# Shaping a minibinder against the toxin RelE

The starting design is a 91-residue minibinder set against the toxin RelE from Ruminococcus.

Target sequence: MSYRILITETAVNDMDNIYEYIAYHLKEPEIAADLMDRLEISISSLDEMPFKFREYEVEPWRSKSMHIMPVGNYVVLYTPNEDRQVVTVNRVFYGGMDIPNQM

Starting design: DEVVEYEPPTEEEIEELIEEMEELGEELLKNGMSPEDAEKELRKKIRAIMRSHADEEGEEDDRVYPISNTFFYFAALKKIALIIKKIKKKQ

Backbone model:
Amino acid sequence: MSYRILITETAVNDMDNIYEYIAYHLKEPEIAADLMDRLEISISSLDEMPFKFREYEVEPWRSKSMHIMPVGNYVVLYTPNEDRQVVTVNRVFYGGMDIPNQM
Amino acid sequence: DEVVEYEPPTEEEIEELIEEMEELGEELLKNGMSPEDAEKELRKKIRAIMRSHADEEGEEDDRVYPISNTFFYFAALKKIALIIKKIKKKQ
């Protein structure tokens, strides 16, 4: 019943860039650390109910079963695979961006 | 056949990593590197360690990492800032 959670290098780079921007360019290292903690908690929760959040309805993401989970002002894009019992986190974006143009 | 056998780092392994990063940070700052550049170098080192512990099936163009590897890296990033701050205080 529990899903294994994998994170792509692209998603790690997304989170690393977010951390660097908040911690170093905005000079808010505590906010950056809190965000990473919140991302960890939210992403970890996908092991139990990965289909809880909505799918993206536009191709090509619909064909890949891409889902969007909000975490504060950010969104986590992930793909559950029921047959393999794996959730793959694909991207992490600032939620104010136009996601179709960013993908 | 089952193939992903990953154990998270122990507290001792984490402490050893932190000690290594303190030593490297001291060397970088002594050699004139700015604190920001030193932090970037330490981040690269930890990221390389994360990569050496993860190579699961993914789409072949993009590596995947267990969640524990990923957030170990981000926990280490928090400690890097403290390491650089500690070294600056000694100076």

Binder strand 2 pairs with a target strand, with Y65 hydrogen bonded to target I7, backbone to backbone. Binder helix 3 lays I67, F71 and F74 across a largely nonpolar surface that includes target I7, M15, M36, L39 and I43. Binder helix 2 presents R43, R47 and R51 to the acidic target residues E9 and D16.

All structures and binding changes here are computed predictions, not measurements. Each step mutates the running best, initially the starting design.

## Step 1: R43H and K78A

Binder R43, in helix 2, forms a salt bridge with target D16. K78, in helix 3, rests against target A33 and pairs with D37. With both mutations, the binder is predicted to hold the target more tightly, and it becomes the running best.

H43 nestles against target D16, E20 and Y24, hydrogen bonding to each, while A78 only grazes the target. The compact polar ring may suit this cluster better than arginine, although either mutation could supply the gain.

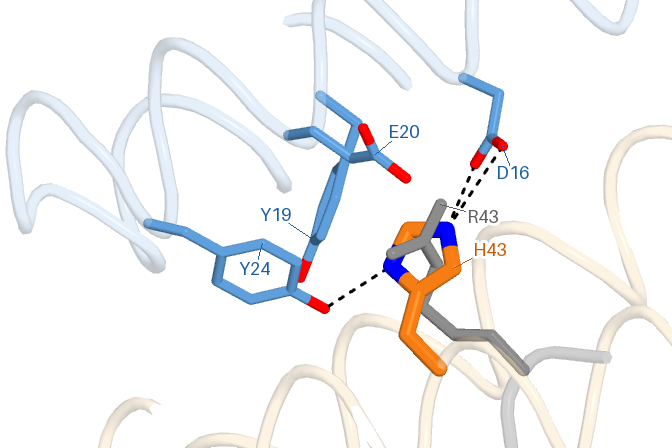
R43H beside target D16, Y19, E20 and Y24, with the old side chain gray, the new one orange and target residues blue. Throughout, dashed lines are the polar contacts of just the one model drawn; a bond that most other predictions lack is treated as absent in the text.

## Step 2: R47N and F74Y

Binder R47, in helix 2, forms salt bridges with target E9 and D16 and a hydrogen bond with N13. F74 lies against target M15, D16 and M36. In the prediction, this variant binds far less strongly than the running best.

N47 retains only a hydrogen bond to target D16, which Y74 also bonds. Placing a hydroxyl near the methionines may be costly, but its effect cannot be separated from that of R47N.

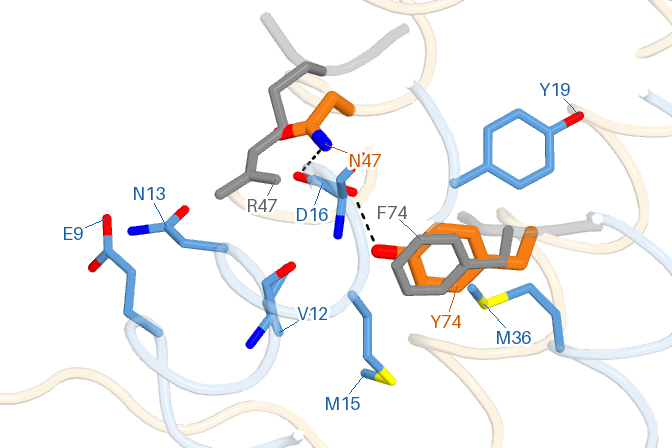
F74Y and R47N among target E9, N13, M15, D16, Y19 and M36.

## Step 3: F71R and A78V

In binder helix 3, F71 sits among target M15, L39, E40 and I43, while A78 brushes target Y19 and A33. The mutated binder is expected to underperform the running best by a wide margin.

R71 scarcely reaches target E40 and loses the other contacts, while V78 meets target A33. The likely problem is a charged side chain leaving a hydrophobic patch uncovered.

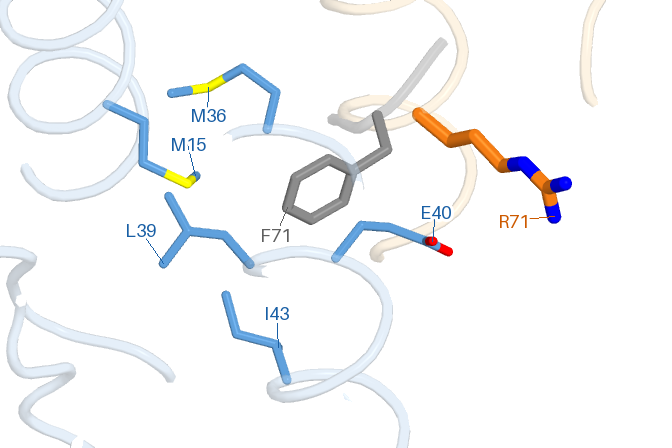
F71R with target M15, M36, L39, E40 and I43.

## Step 4: Y73F and K85I

Also in helix 3, Y73 touches and hydrogen bonds to target D16, while K85 has no lasting target contact. The computed result is essentially no change in affinity, so the running best stays.

Neither new side chain engages the target steadily. The tyrosine's hydrogen bond appears dispensable, perhaps because target D16 has other binder partners.

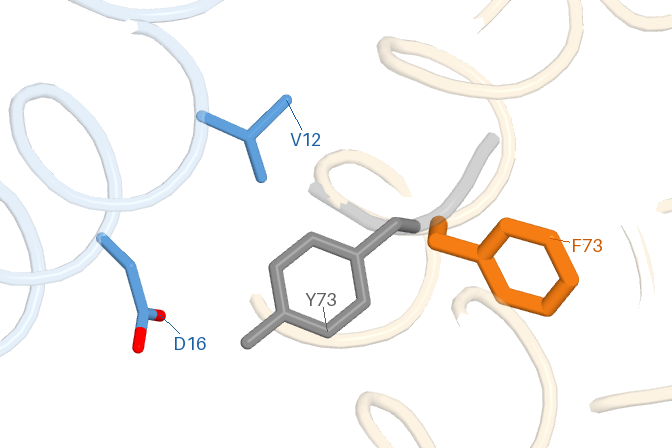
Y73F near target V12 and D16.

## Step 5: V64S and Y65N

In binder strand 2, V64 lies against target L6 and T8. Besides its backbone pairing, Y65 covers target E9 and V12 and hydrogen bonds to E9. The predicted effect on binding, judged against the running best, is a large reduction.

The variant cannot be placed reliably on the target, so its contacts are unknown. Small polar side chains probably sacrifice packing and may weaken the strand itself.

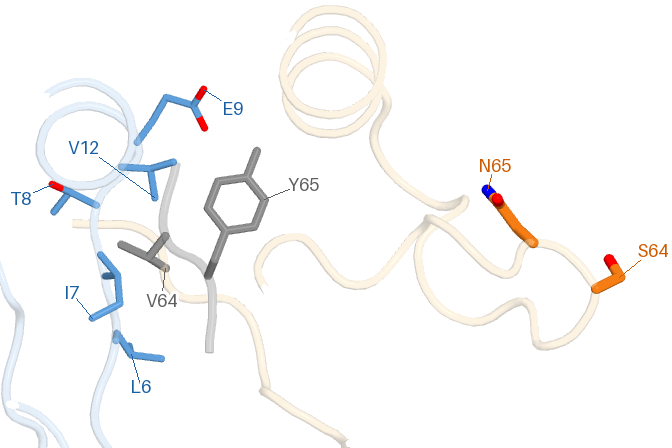
Y65N and V64S laid onto the earlier design's pose, beside target L6, I7, T8, E9 and V12.

## Step 6: K40R and F71R

Binder K40, in helix 2, has no steady partner on the target, and F71 occupies the patch around target M15, L39 and I43. The pair is predicted to lower affinity.

R40 reaches target Y24, and the binder's N-terminus picks up contacts, but R71 again only skims target E40. The added contacts may explain why the loss is milder than in step 3.

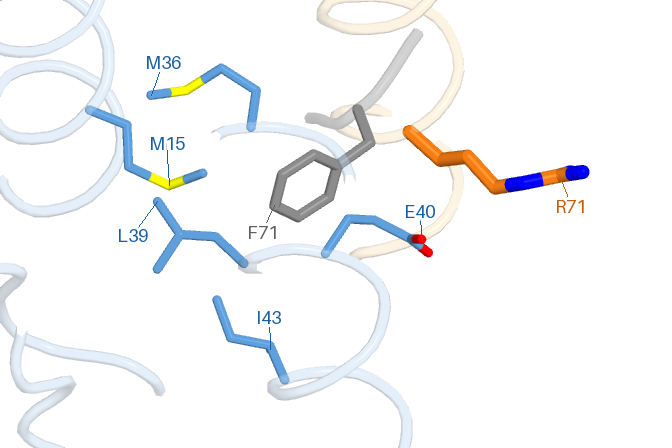
F71R facing target M15, M36, L39, E40 and I43.

## Step 7: E39Y and R51N

In binder helix 2, E39 grazes target Y24 and R51 forms a salt bridge with target E9. So mutated, the binder is predicted to hold the target more loosely.

Y39 settles against target Y24, but binder H43 loses its hold on that residue, and N51 makes no stable contact. The tyrosine may displace a better interaction, and the shorter asparagine may add to the cost.

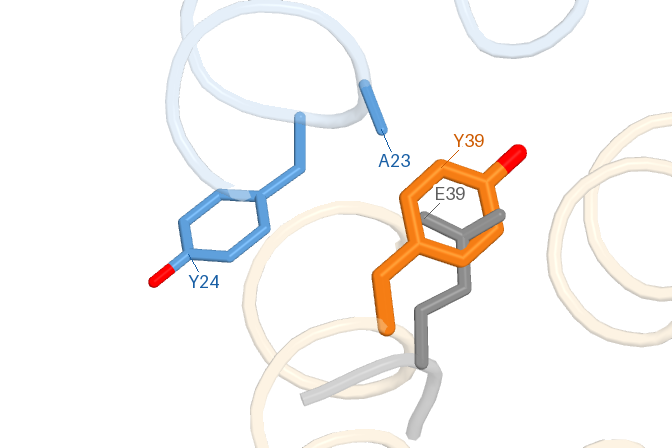
E39Y beside target A23 and Y24.

## Step 8: R47K and L77P

Binder R47 engages target E9, N13 and D16. L77, in helix 3, rests on target Y19 and bonds to it through its backbone. As modelled, the variant binds much less strongly than the running best.

No dependable bound arrangement emerges. Lysine preserves the charge, so suspicion falls on proline, which lacks the backbone hydrogen a helix needs.

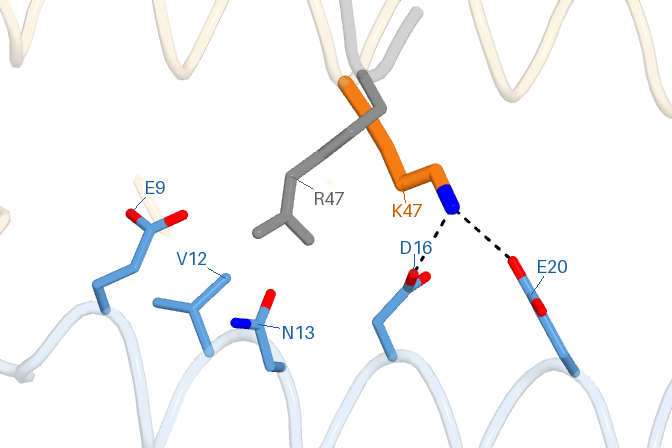
R47K with target E9, V12, N13, D16 and E20.

## Step 9: D61E and F71A

Binder D61 sits in a loop without steady target contact, while F71 meets target M15, L39, E40 and I43. This binder is predicted to fall short of the running best.

E61 remains unengaged, and A71 touches only target E40. Since alanine adds no charge, the result suggests that losing the ring's nonpolar bulk is itself costly.

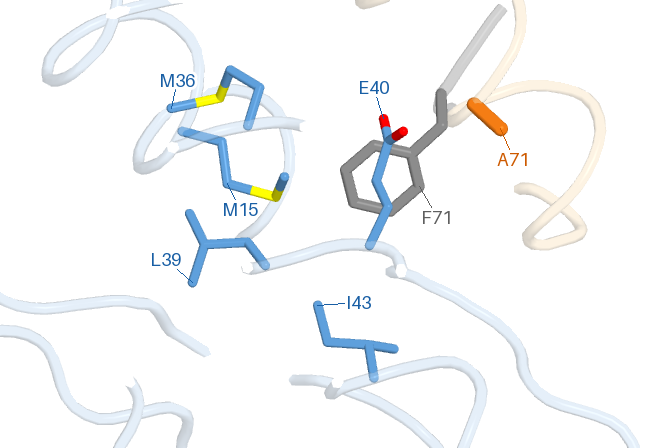
F71A among target M15, M36, L39, E40 and I43.

## Step 10: R47E and Y65K

Binder R47 pairs with target E9 and D16, and Y65 lies over target E9 and V12. The calculation gives this variant a large loss in affinity.

Its position on the target is too uncertain to assign contacts. Glutamate probably repels the nearby target acids, and lysine cannot reproduce tyrosine's flat surface. Either could account for the loss.

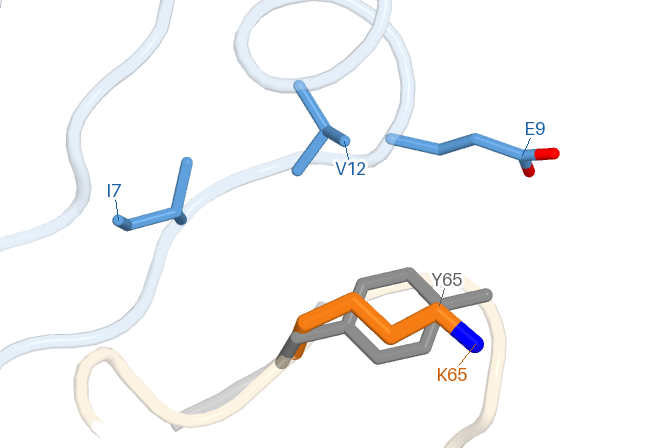
Y65K beside target I7, E9 and V12.

## Step 11: K40M and A78Q

Binder K40 makes no persistent target contact, and A78 lightly touches target Y19 and A33. Against the running best, the expected effect is a reduction in binding.

M40 finds no partner, while Q78 presses against target Y19 and A33. These contacts do not explain the loss.

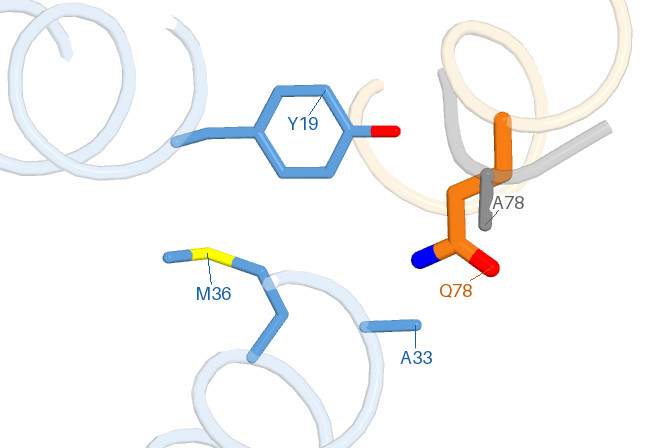
A78Q near target Y19, A33 and M36.

## Step 12: V4K and D62Q

Binder V4, in a loop, touches target R4. D62, in strand 2, has no steady contact in the running best. The pair is predicted to preserve affinity and is not carried forward.

K4 lets go of the target, while Q62 meets target T8. The changes may offset each other, or both may matter little.

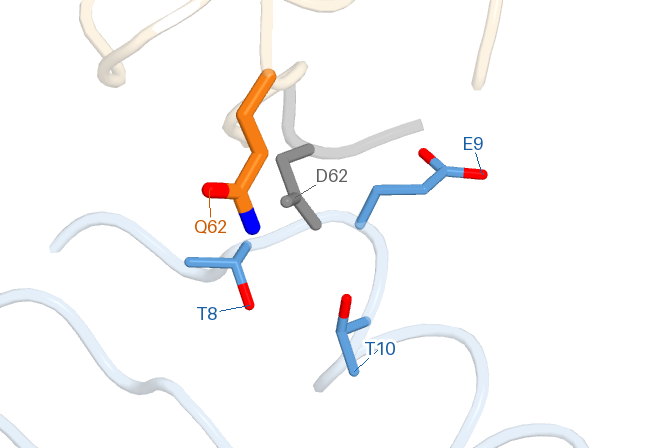
D62Q alongside target T8, E9 and T10.

## Step 13: Y65L and F74L

Binder Y65 covers target E9 and V12, and F74 covers target M15, D16 and M36. With leucine at both positions, the binder is predicted to hold the target far more loosely.

L65 keeps only the backbone pairing with target I7, and L74 reaches only target M15. Binder R47 also loses target E9 and N13. Hydrophobicity alone seems insufficient, and at least one site probably needs a ring's breadth.

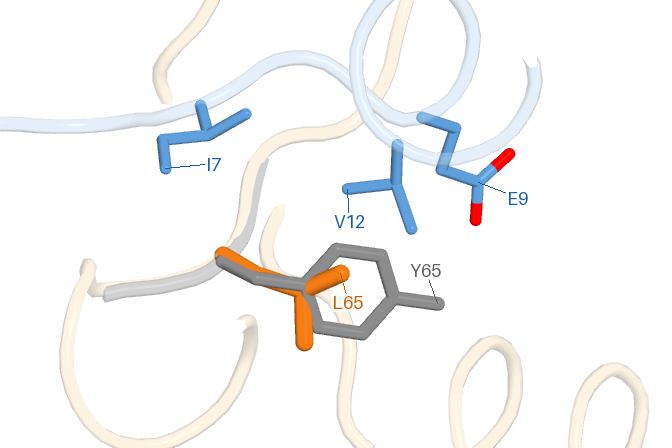
Y65L with target I7, E9 and V12.

## Step 14: L77E and K85Y

In binder helix 3, L77 leans on target Y19, while K85 has no regular target partner. The modelled variant binds less strongly than the running best.

E77 gives up target Y19 and puts negative charge near target D16, and Y85 stays unengaged. Repulsion and lost packing plausibly outweigh new contacts between binder Y6 and target E40 and S44.

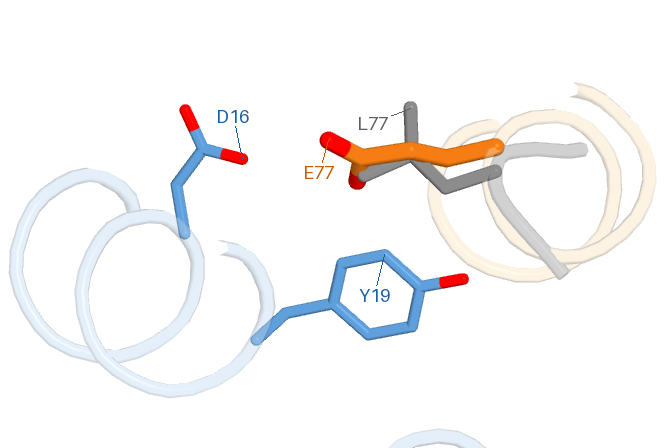
L77E near target D16 and Y19.

## Step 15: R47M and V64I

Binder R47 has salt bridges to target E9 and D16 and a hydrogen bond to N13. V64 touches target L6 and T8. The mutated binder is predicted to outbind the running best and takes its place.

M47 lies against target D16, and I64 against target L6. Binder R51 trades its bridge to target E9 for a hydrogen bond to N13. The salt bridges of R47 thus appear replaceable. Methionine's packing or isoleucine's preference for strands may help, but neither is tested alone.

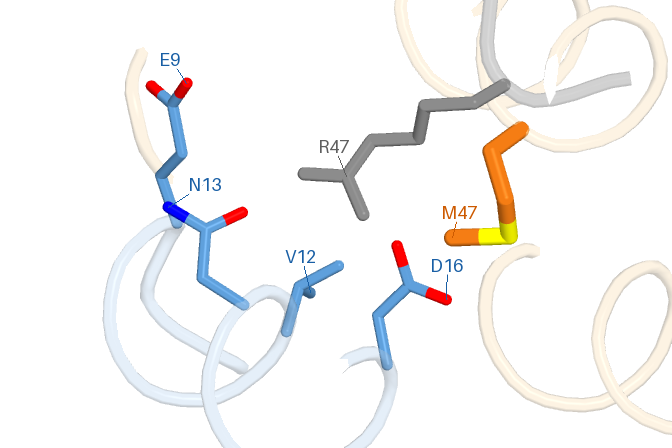
R47M among target E9, V12, N13 and D16.

## Step 16: D62Q and P66Y

Binder D62 lacks a steady contact, and P66, in the loop after strand 2, just brushes target I5. The computed result is a gain in affinity, and both mutations join the running best.

Y66 rests on target L6, while Q62 only grazes target T8. Binder E57 gains a salt bridge with target R4, and Y65 reaches target T8. Because the D62Q variant in step 12 is neutral, the new tyrosine is the likelier contributor.

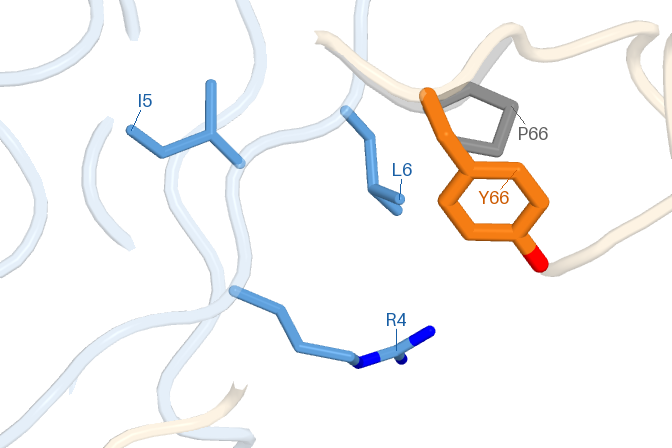
P66Y beside target R4, I5 and L6.

## Step 17: Y66I and F74W

Binder Y66 covers target L6, and F74 meets target M15, D16 and M36. Judged against the running best, predicted binding is reduced.

I66 only skims the target strand. W74 extends to target V12 and Y19 and hydrogen bonds to D16. Lost packing at binder position 66 may outweigh these additions, or tryptophan may fit awkwardly.

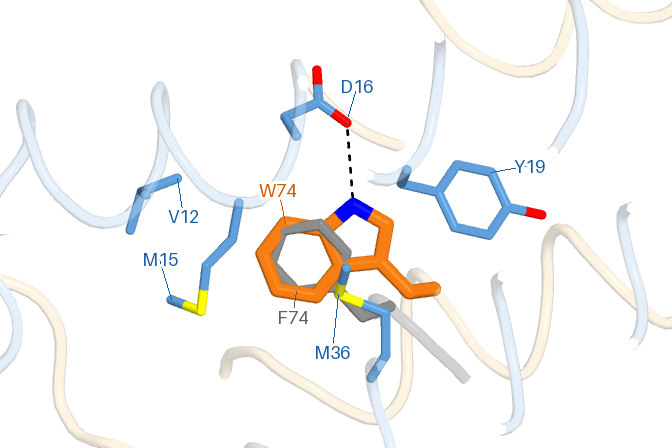
F74W with target V12, M15, D16, Y19 and M36.

## Step 18: R63P and I67K

Binder R63, in strand 2, forms a salt bridge with target E9. I67, in helix 3, sits among target I5, I7, I43 and S44. Predicted affinity is about the same, so the running best stands.

P63 touches target E9 and bonds to its backbone. K67 keeps isoleucine's neighbors and adds hydrogen bonds to target S44 and the I5 backbone. Lysine's long hydrocarbon stem probably substitutes for isoleucine.

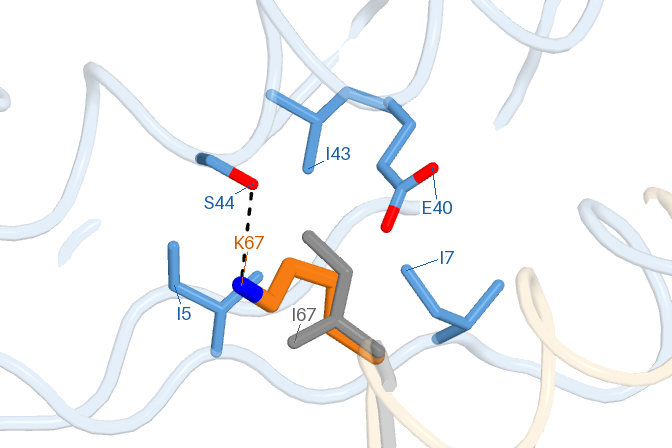
I67K among target I5, I7, E40, I43 and S44.

## What this target wants from a binder

The overall best is the design from step 16, carrying R43H, R47M, D62Q, V64I, P66Y and K78A. It is predicted to bind far better than the starting design, and its interface is modelled with confidence.

Final design: DEVVEYEPPTEEEIEELIEEMEELGEELLKNGMSPEDAEKELHKKIMAIMRSHADEEGEEDQRIYYISNTFFYFAALAKIALIIKKIKKKQ

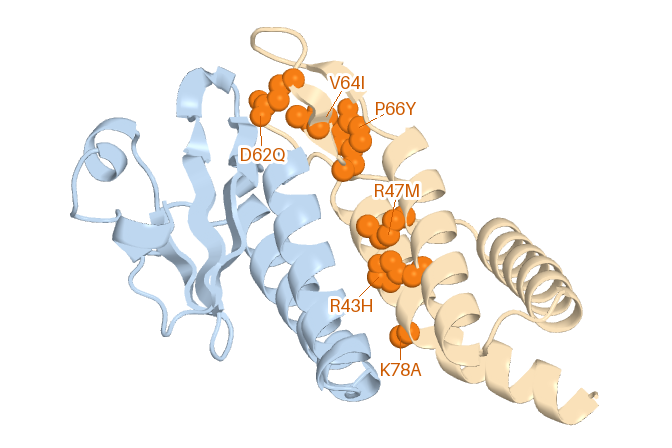
The final complex, with the target pale blue, the binder pale orange and side chains that differ from the start as orange spheres.

The predictions favor a binder strand paired with target I7 and supported by substantial side chains: a branched nonpolar residue at 64 and tyrosines at 65 and 66. On binder helix 3, they favor phenylalanines at 71 and 74 over the patch around target M15, leucine at 77 against target Y19, and a small alanine at 78. Binder position 67 appears to accept isoleucine or lysine, and 73 needs no hydroxyl.

On binder helix 2, the favored combination is histidine at 43, bonding to target D16, E20 and Y24, with methionine at 47 and arginine retained at 51. This acidic target face does not seem to require a positive charge at every position.

The predictions disfavor shrinking or charging the binder's aromatic anchors, crowding H43 away from target Y24, placing acids near target D16, and putting proline within helix 3. Because the mutations come in pairs, each single-position preference remains an inference, with repeated support for keeping Y65, F71 and F74.